A helical surface that mixes leucines, isoleucines and a tryptophan with charged and polar groups poses a chemical problem: a binder must cover the oily side chains without stranding the polar ones away from water. Here that surface belonged to a TolC family protein from Gammaproteobacteria, and the binder was an 83-residue helical minibinder. All structures were predicted, and every binding outcome was computed from them rather than measured.

Target sequence: TGTTAEADGTVSSYTLDLFGRNQSLSRAARETWLASEFTAQNTRLTLIAEISTAWLTLAADNSNLALAKETMASAENSMKIIQRQQQVGTAAATDVSEAMSVYQQARASVASYQTQVMQDKNALNLLAGTTLAENLLPGTLESLPEQMIS

Starting binder sequence: GGYGLAELQYAILKKFFPDLPPLSEKVKEKVSEKHKELLEEVEEEIEELEDEDDEEEIIEIIMKFVPLFILSAFKIFLEAANN

Predicted structure:
Amino acid sequence: TGTTAEADGTVSSYTLDLFGRNQSLSRAARETWLASEFTAQNTRLTLIAEISTAWLTLAADNSNLALAKETMASAENSMKIIQRQQQVGTAAATDVSEAMSVYQQARASVASYQTQVMQDKNALNLLAGTTLAENLLPGTLESLPEQMIS
Amino acid sequence: GGYGLAELQYAILKKFFPDLPPLSEKVKEKVSEKHKELLEEVEEEIEELEDEDDEEEIIEIIMKFVPLFILSAFKIFLEAANN
Repeated sequence: TGTTAEADGTVSSYTLDLFGRNQSLSRAARETWLASEFTAQNTRLTLIAEISTAWLTLAADNSNLALAKETMASAENSMKIIQRQQQVGTAAATDVSEAMSVYQQARASVASYQTQVMQDKNALNLLAGTTLAENLLPGTLESLPEQMIS
Repeated sequence: GGYGLAELQYAILKKFFPDLPPLSEKVKEKVSEKHKELLEEVEEEIEELEDEDDEEEIIEIIMKFVPLFILSAFKIFLEAANN
């Protein structure tokens, strides 16, 4: 395989890192596919596979980020309600501290997924050899069924 | 049997769509056949380029087909649930 195959090794490492926590099956399937296809004469299918995987990874992390933002918004609203209750004497200071801790954990999760989305975009651009226009990037996984209908 | 792009796409999609049926060898073959058809279409469009070595245009063609590779596999995975 050519230069693209060598870059695929680097992207495969980033792809495995993005899915590594809960994606042992995905990693094993990718490594097996790459081993069998590395001897194949179809270099372009290998590139399409790598780009498709990176594209789908970005879509999945867009979904994770969207959910994390919803969770953060919910935690923020809960924290504000409990703060108001403390101000009028119906909640304890420890209740506020617990609500703030939940909110801060949700904020950290959003920041983590924002970083992962940025890393996913970088990996996809590296595979493509250029910075892709925004209209070529995926939305969320939830939008995929709508594309199938149309 | 070997593994392929079908297994990679299934693993990712299964995480977010847990109701997908187990991946069978018949489904993997069906997805692989569809992916070969799509690859032929990609190659045909590349051959129609004025400069077949224009990597920017090649990447644009590939990016046009990436969602089709994913969606066709997803459709076949869903059809397995009905059969």

Each candidate was built from, and compared with, the parent sequence, meaning the best design so far.

## Candidate 1: L8R and F16H

In binder helix 1, Leu8 grazed target Thr53, while Phe16 lay against target Ala60, Ser63, Asn64 and Leu141. Introducing L8R and F16H gave tighter predicted binding. Arg8 rested on Thr53 and formed a salt bridge with target Glu50, whereas His16 kept only Leu141. The charge pair plausibly helped, though neither replacement was tested alone. Both entered the parent sequence.

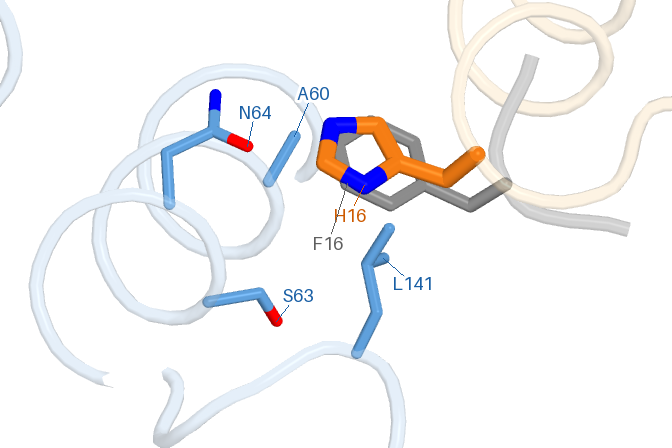
F16H beside target Ala60, Ser63, Asn64 and Leu141, with the old side chain gray, the new one orange and target residues blue. The close-ups each come from a single predicted structure, whose polar contacts are dashed; only those that persist from model to model count as bonds in the text.

## Candidate 2: L68H

Leu68, in binder helix 3, had no lasting target contact. The modelled effect of L68H was that binding became neither stronger nor weaker. His68 reached target Met148, apparently to little benefit, and was not kept.

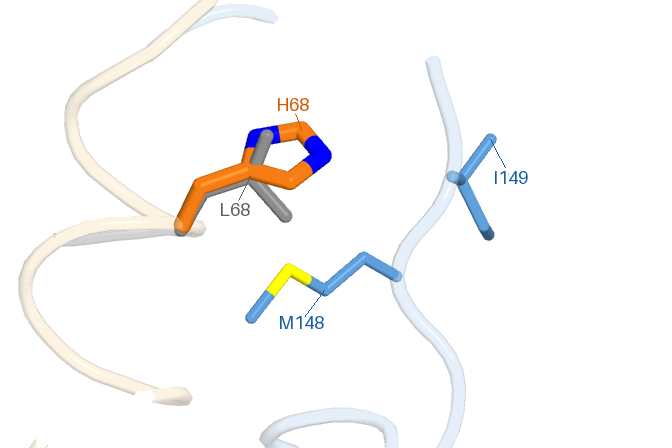
L68H near target Met148 and Ile149.

## Candidate 3: V66S and I70M

In binder helix 3, Val66 touched target Ser52 and Trp55, and Ile70 touched target Trp55 and Leu56. The computed verdict on V66S with I70M was strongly destabilizing for binding. Ser66 retained only Trp55, Met70 added target Leu144, and nearby contacts rearranged. Placing a hydroxyl in nonpolar surroundings may have been costly, but methionine could also have contributed. Both were discarded.

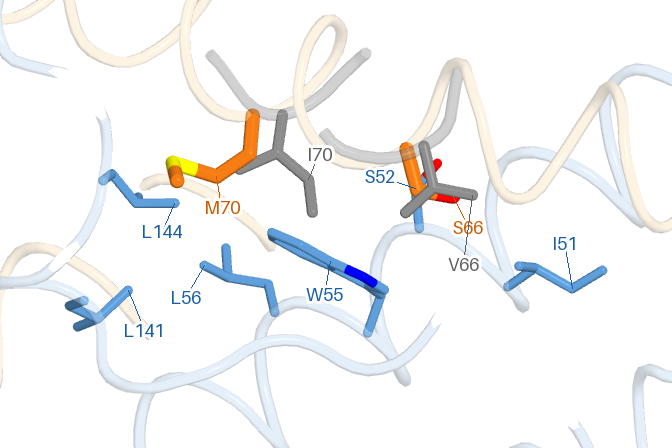
V66S and I70M among target Ile51, Ser52, Trp55, Leu56, Leu141 and Leu144.

## Candidate 4: I70L

Binder Ile70 sat against target Trp55 and Leu56. With I70L introduced, predicted binding held steady. Leu70 kept both partners and reached target Leu144, while the binder shifted and its Leu5 met target Ser52. Leucine's matching size and oiliness probably made it an even trade. The parent sequence kept isoleucine.

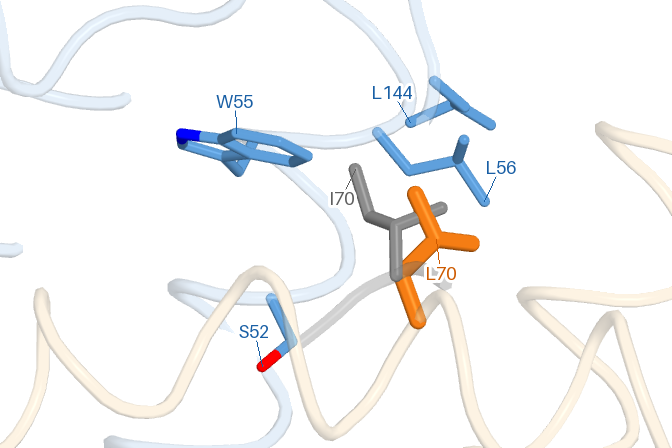
I70L beside target Ser52, Trp55, Leu56 and Leu144.

## Candidate 5: L13I and S72G

Leu13, in binder helix 1, leaned on target Leu56, while Ser72 in helix 3 had no regular partner. L13I with S72G left expected binding about as strong as before. Ile13 still covered Leu56, which likely preserved the packing, and Gly72 remained off the target. Neither was adopted.

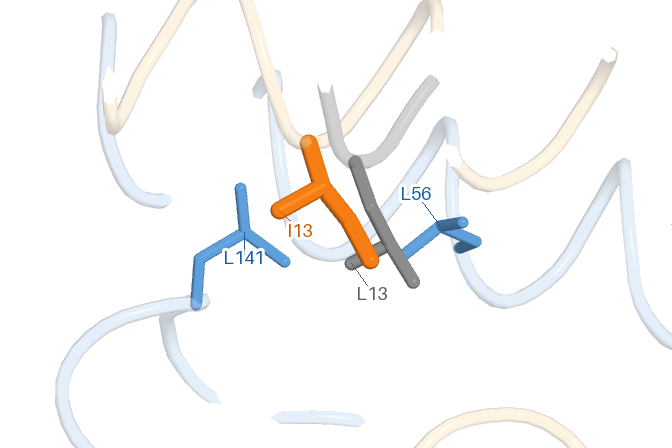
L13I near target Leu56 and Leu141.

## Candidate 6: I70W

I70W put a bulky aromatic ring where binder Ile70 met target Trp55 and Leu56. The prediction classed it as destabilizing for binding. Trp70 retained those neighbors and added target Leu141 and Leu144, so touching more residues did not mean fitting better. Since leucine was tolerated, the ring was probably too large. Ile70 stayed.

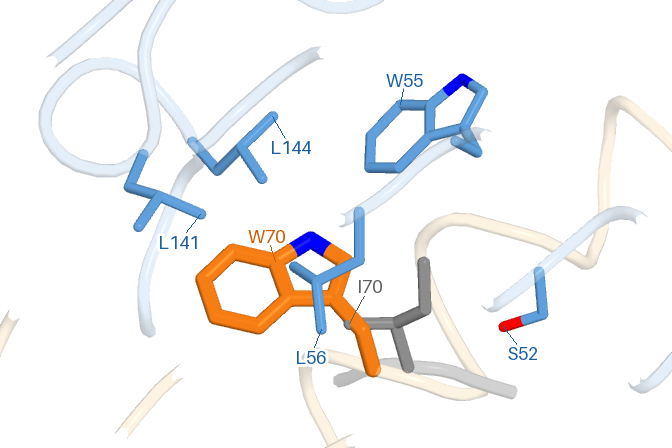
I70W among target Ser52, Trp55, Leu56, Leu141 and Leu144.

## Candidate 7: R8M and I46W

Binder Arg8 paired with target Glu50 and touched Thr53, while Ile46 in binder helix 2 lay along target Arg44. Introducing R8M and I46W loosened predicted binding. Met8 kept Thr53 but could not form the salt bridge. Trp46 still met Arg44, although binder Glu43 lost its packing there. Either disturbance could explain the result, and the pair was dropped.

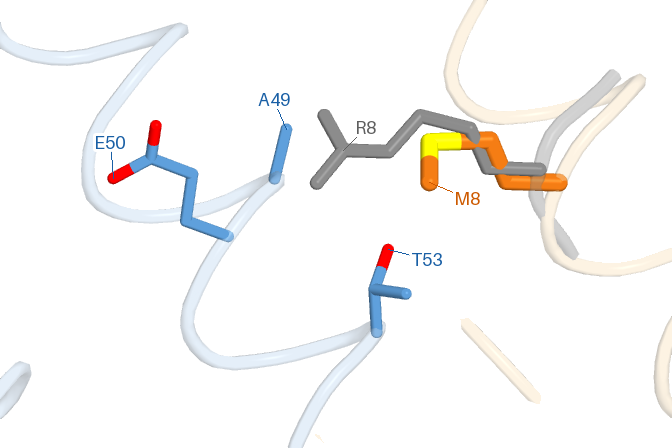
R8M beside target Ala49, Glu50 and Thr53.

## Candidate 8: R8T and M63V

Binder Arg8 engaged target Glu50 and Thr53, and Met63 in helix 3 nestled among target Ile51, Leu132 and Leu136. The expected effect of R8T with M63V was weaker binding. Thr8 touched only Thr53, and Val63 no longer reached Ile51, though binder Lys75 picked up target Ile149. Lost charge pairing, shorter reach or both may have been responsible. The parent sequence stood.

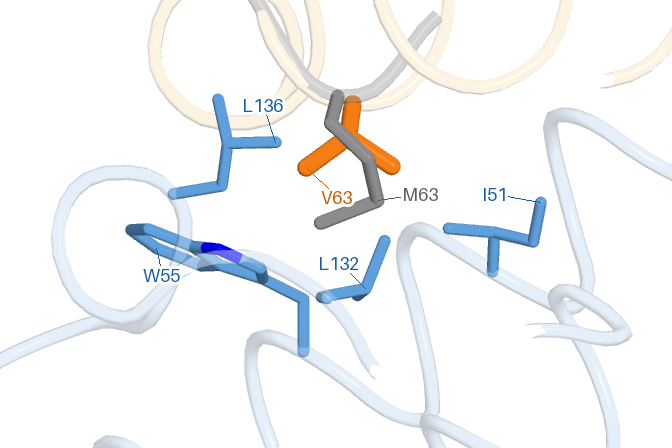
M63V near target Ile51, Trp55, Leu132 and Leu136, with the old binder superimposed on the new pose.

## Candidate 9: Q9L

Gln9, in binder helix 1, rested against target Leu56. The computed verdict on Q9L was stabilizing for binding. Leu9 touched the same residue, so the gain probably came from better-matched chemistry: a hydrocarbon can cover a leucine without the cost of stripping water from an amide. Q9L joined the parent sequence.

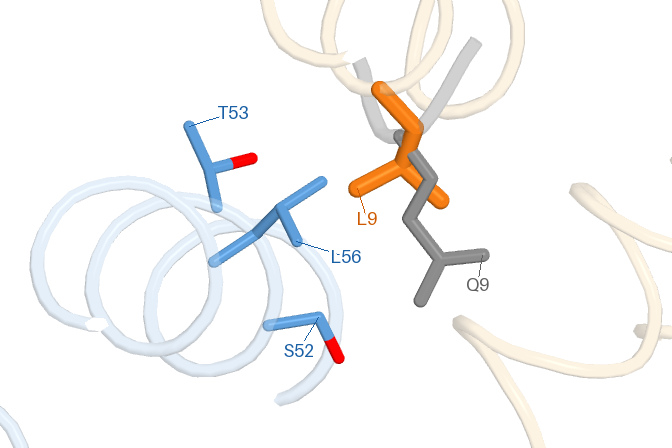
Q9L beside target Ser52, Thr53 and Leu56.

## Candidate 10: E52Q

Glu52 occupied a binder loop and made no consistent target contact. When E52Q was introduced, modelled binding stayed level. Gln52 likewise found no partner, suggesting that this charge mattered little to the interface. The replacement was set aside.

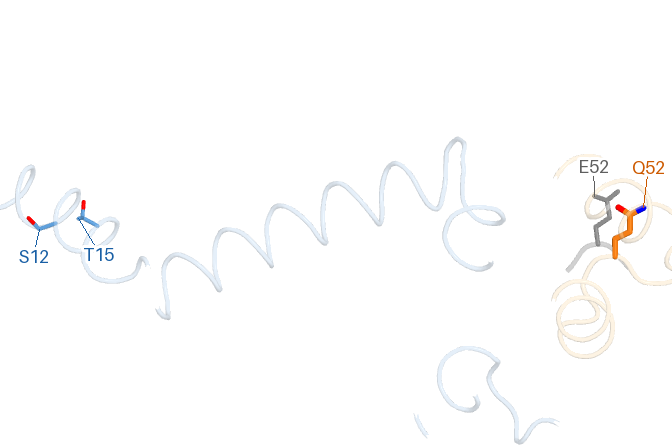
E52Q shown with target Ser12 and Thr15.

## Candidate 11: L39N and F69W

Leu39, in binder helix 2, touched target Arg44 and Leu45, and Phe69 in helix 3 covered target Ile48. L39N with F69W was predicted to make binding neither stronger nor weaker. Asn39 kept only Leu45, and Trp69 stayed on Ile48. Binder Val42 lost target Ile48, and binder Val66 and Ile70 lost target Ser52. The contacts did not explain why these losses were tolerated. Neither replacement was retained.

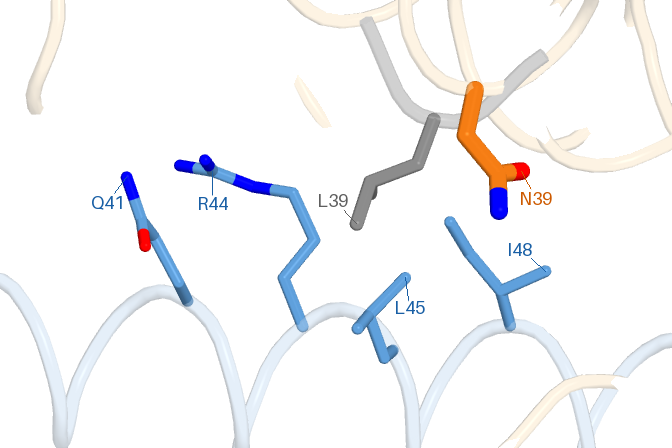
L39N among target Gln41, Arg44, Leu45 and Ile48.

## Candidate 12: H16I and S72M

In the current parent sequence, His16 touched target Ala60 and Leu141 and hydrogen-bonded to target Asn64, while Ser72 brushed target Ile149. H16I with S72M was computed to destabilize binding. Ile16 preserved the packing but not the hydrogen bond, and Met72 made no stable contact. The missing bond was a plausible cause, though not an isolated one. Both replacements were rejected.

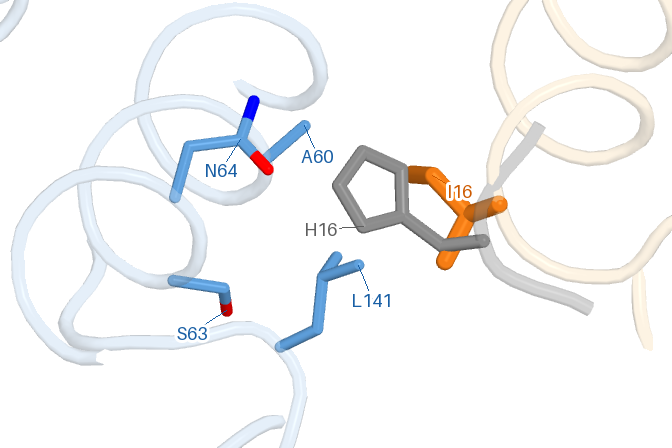
H16I beside target Ala60, Ser63, Asn64 and Leu141.

## Candidate 13: L13A

Binder Leu13 helped cover target Leu56. Introducing L13A gave looser predicted binding. Ala13 fell short of the target, and binder Leu9, His16 and Phe17 lost target Leu56, Ala60 and Leu141, respectively, although binder Phe74 gained Leu56. Given that isoleucine had been tolerated, nonpolar bulk here seemed to support the surrounding patch. Leu13 remained.

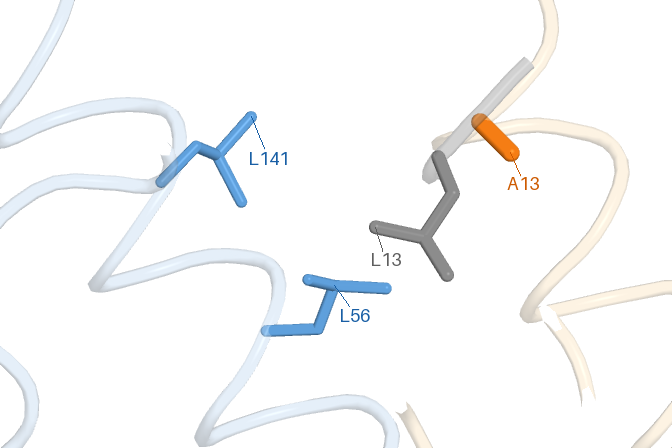
L13A near target Leu56 and Leu141.

## Candidate 14: S72K

Binder Ser72 only skimmed target Ile149. S72K had no clear effect on expected binding strength. Lys72 made no persistent contact, and its charge presumably stayed in water. The parent sequence was unchanged.

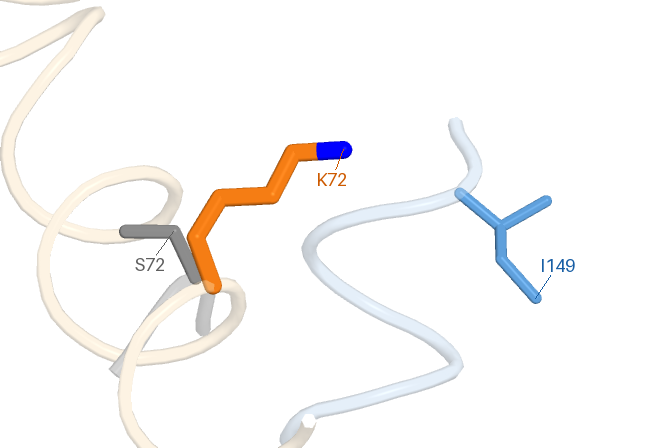
S72K near target Ile149.

## Candidate 15: L5W and V66F

Leu5, in binder helix 1, touched target Ala49, and binder Val66 fitted against target Ile51, Ser52 and Trp55. The predicted verdict on L5W with V66F was severely destabilizing for binding. Trp5 added Ser52 and Phe66 kept valine's partners, but binder Leu13, Val42 and Pro67 lost target Leu56, Ile48 and Trp55, respectively. One or both rings may have propped the surfaces apart. Neither was carried forward.

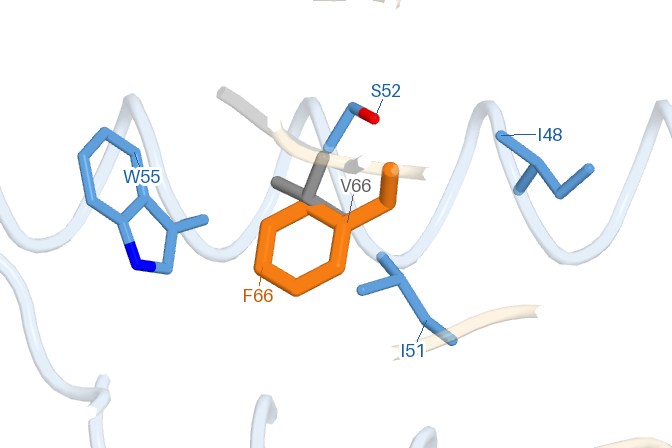
V66F among target Ile48, Ile51, Ser52 and Trp55.

## Candidate 16: I46V

Binder Ile46 lay against target Arg44. With I46V in place, computed binding remained steady. Val46 still reached Arg44, so isoleucine's extra carbon appeared dispensable. The replacement was not adopted.

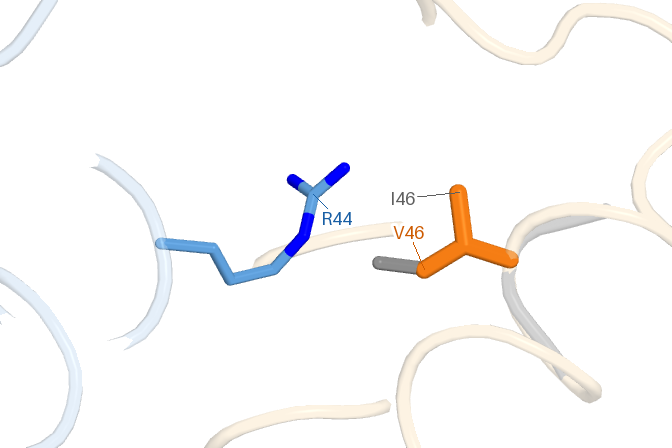
I46V beside target Arg44, with the old binder superimposed on the new pose.

## What the predictions favored

The best design overall was candidate 9, carrying L8R, Q9L and F16H. It had a confidently modelled interface and was predicted to bind more tightly than the starting binder.

Final binder sequence: GGYGLAERLYAILKKHFPDLPPLSEKVKEKVSEKHKELLEEVEEEIEELEDEDDEEEIIEIIMKFVPLFILSAFKIFLEAANN

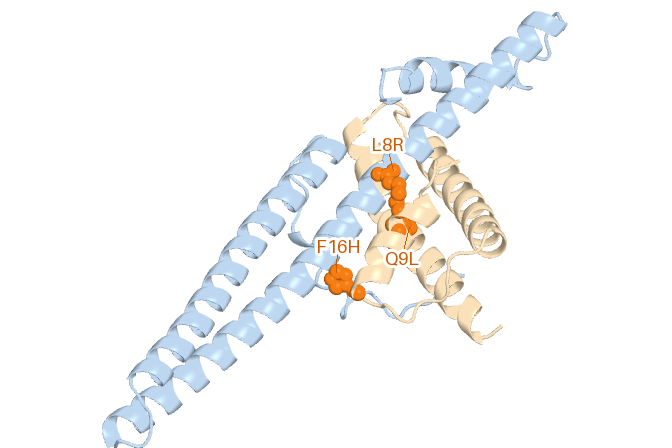
The whole final complex, with the target pale blue, the binder pale orange and the side chains from L8R, Q9L and F16H as orange spheres.

The predictions favored a nonpolar center built from medium-sized side chains. On the binder, that meant leucine at position 9 and leucine or isoleucine at 13 and 70, all against target Leu56, with valine at 66 beside target Trp55. Binder Met63 extended this surface toward target Leu132 and Leu136.

Around that center, they favored matched polar partners: binder Arg8 with target Glu50, and binder His16 with target Asn64, although the evidence for both came from paired replacements. The salt bridge from binder Glu43 to target Arg44 persisted but was never tested directly. Binder positions 52, 68 and 72 tolerated single replacements without gain.

The changes to avoid were alanine at binder position 13 and tryptophan at 70. Serine and phenylalanine at 66 also warranted caution, since each accompanied a large predicted loss, albeit alongside another replacement.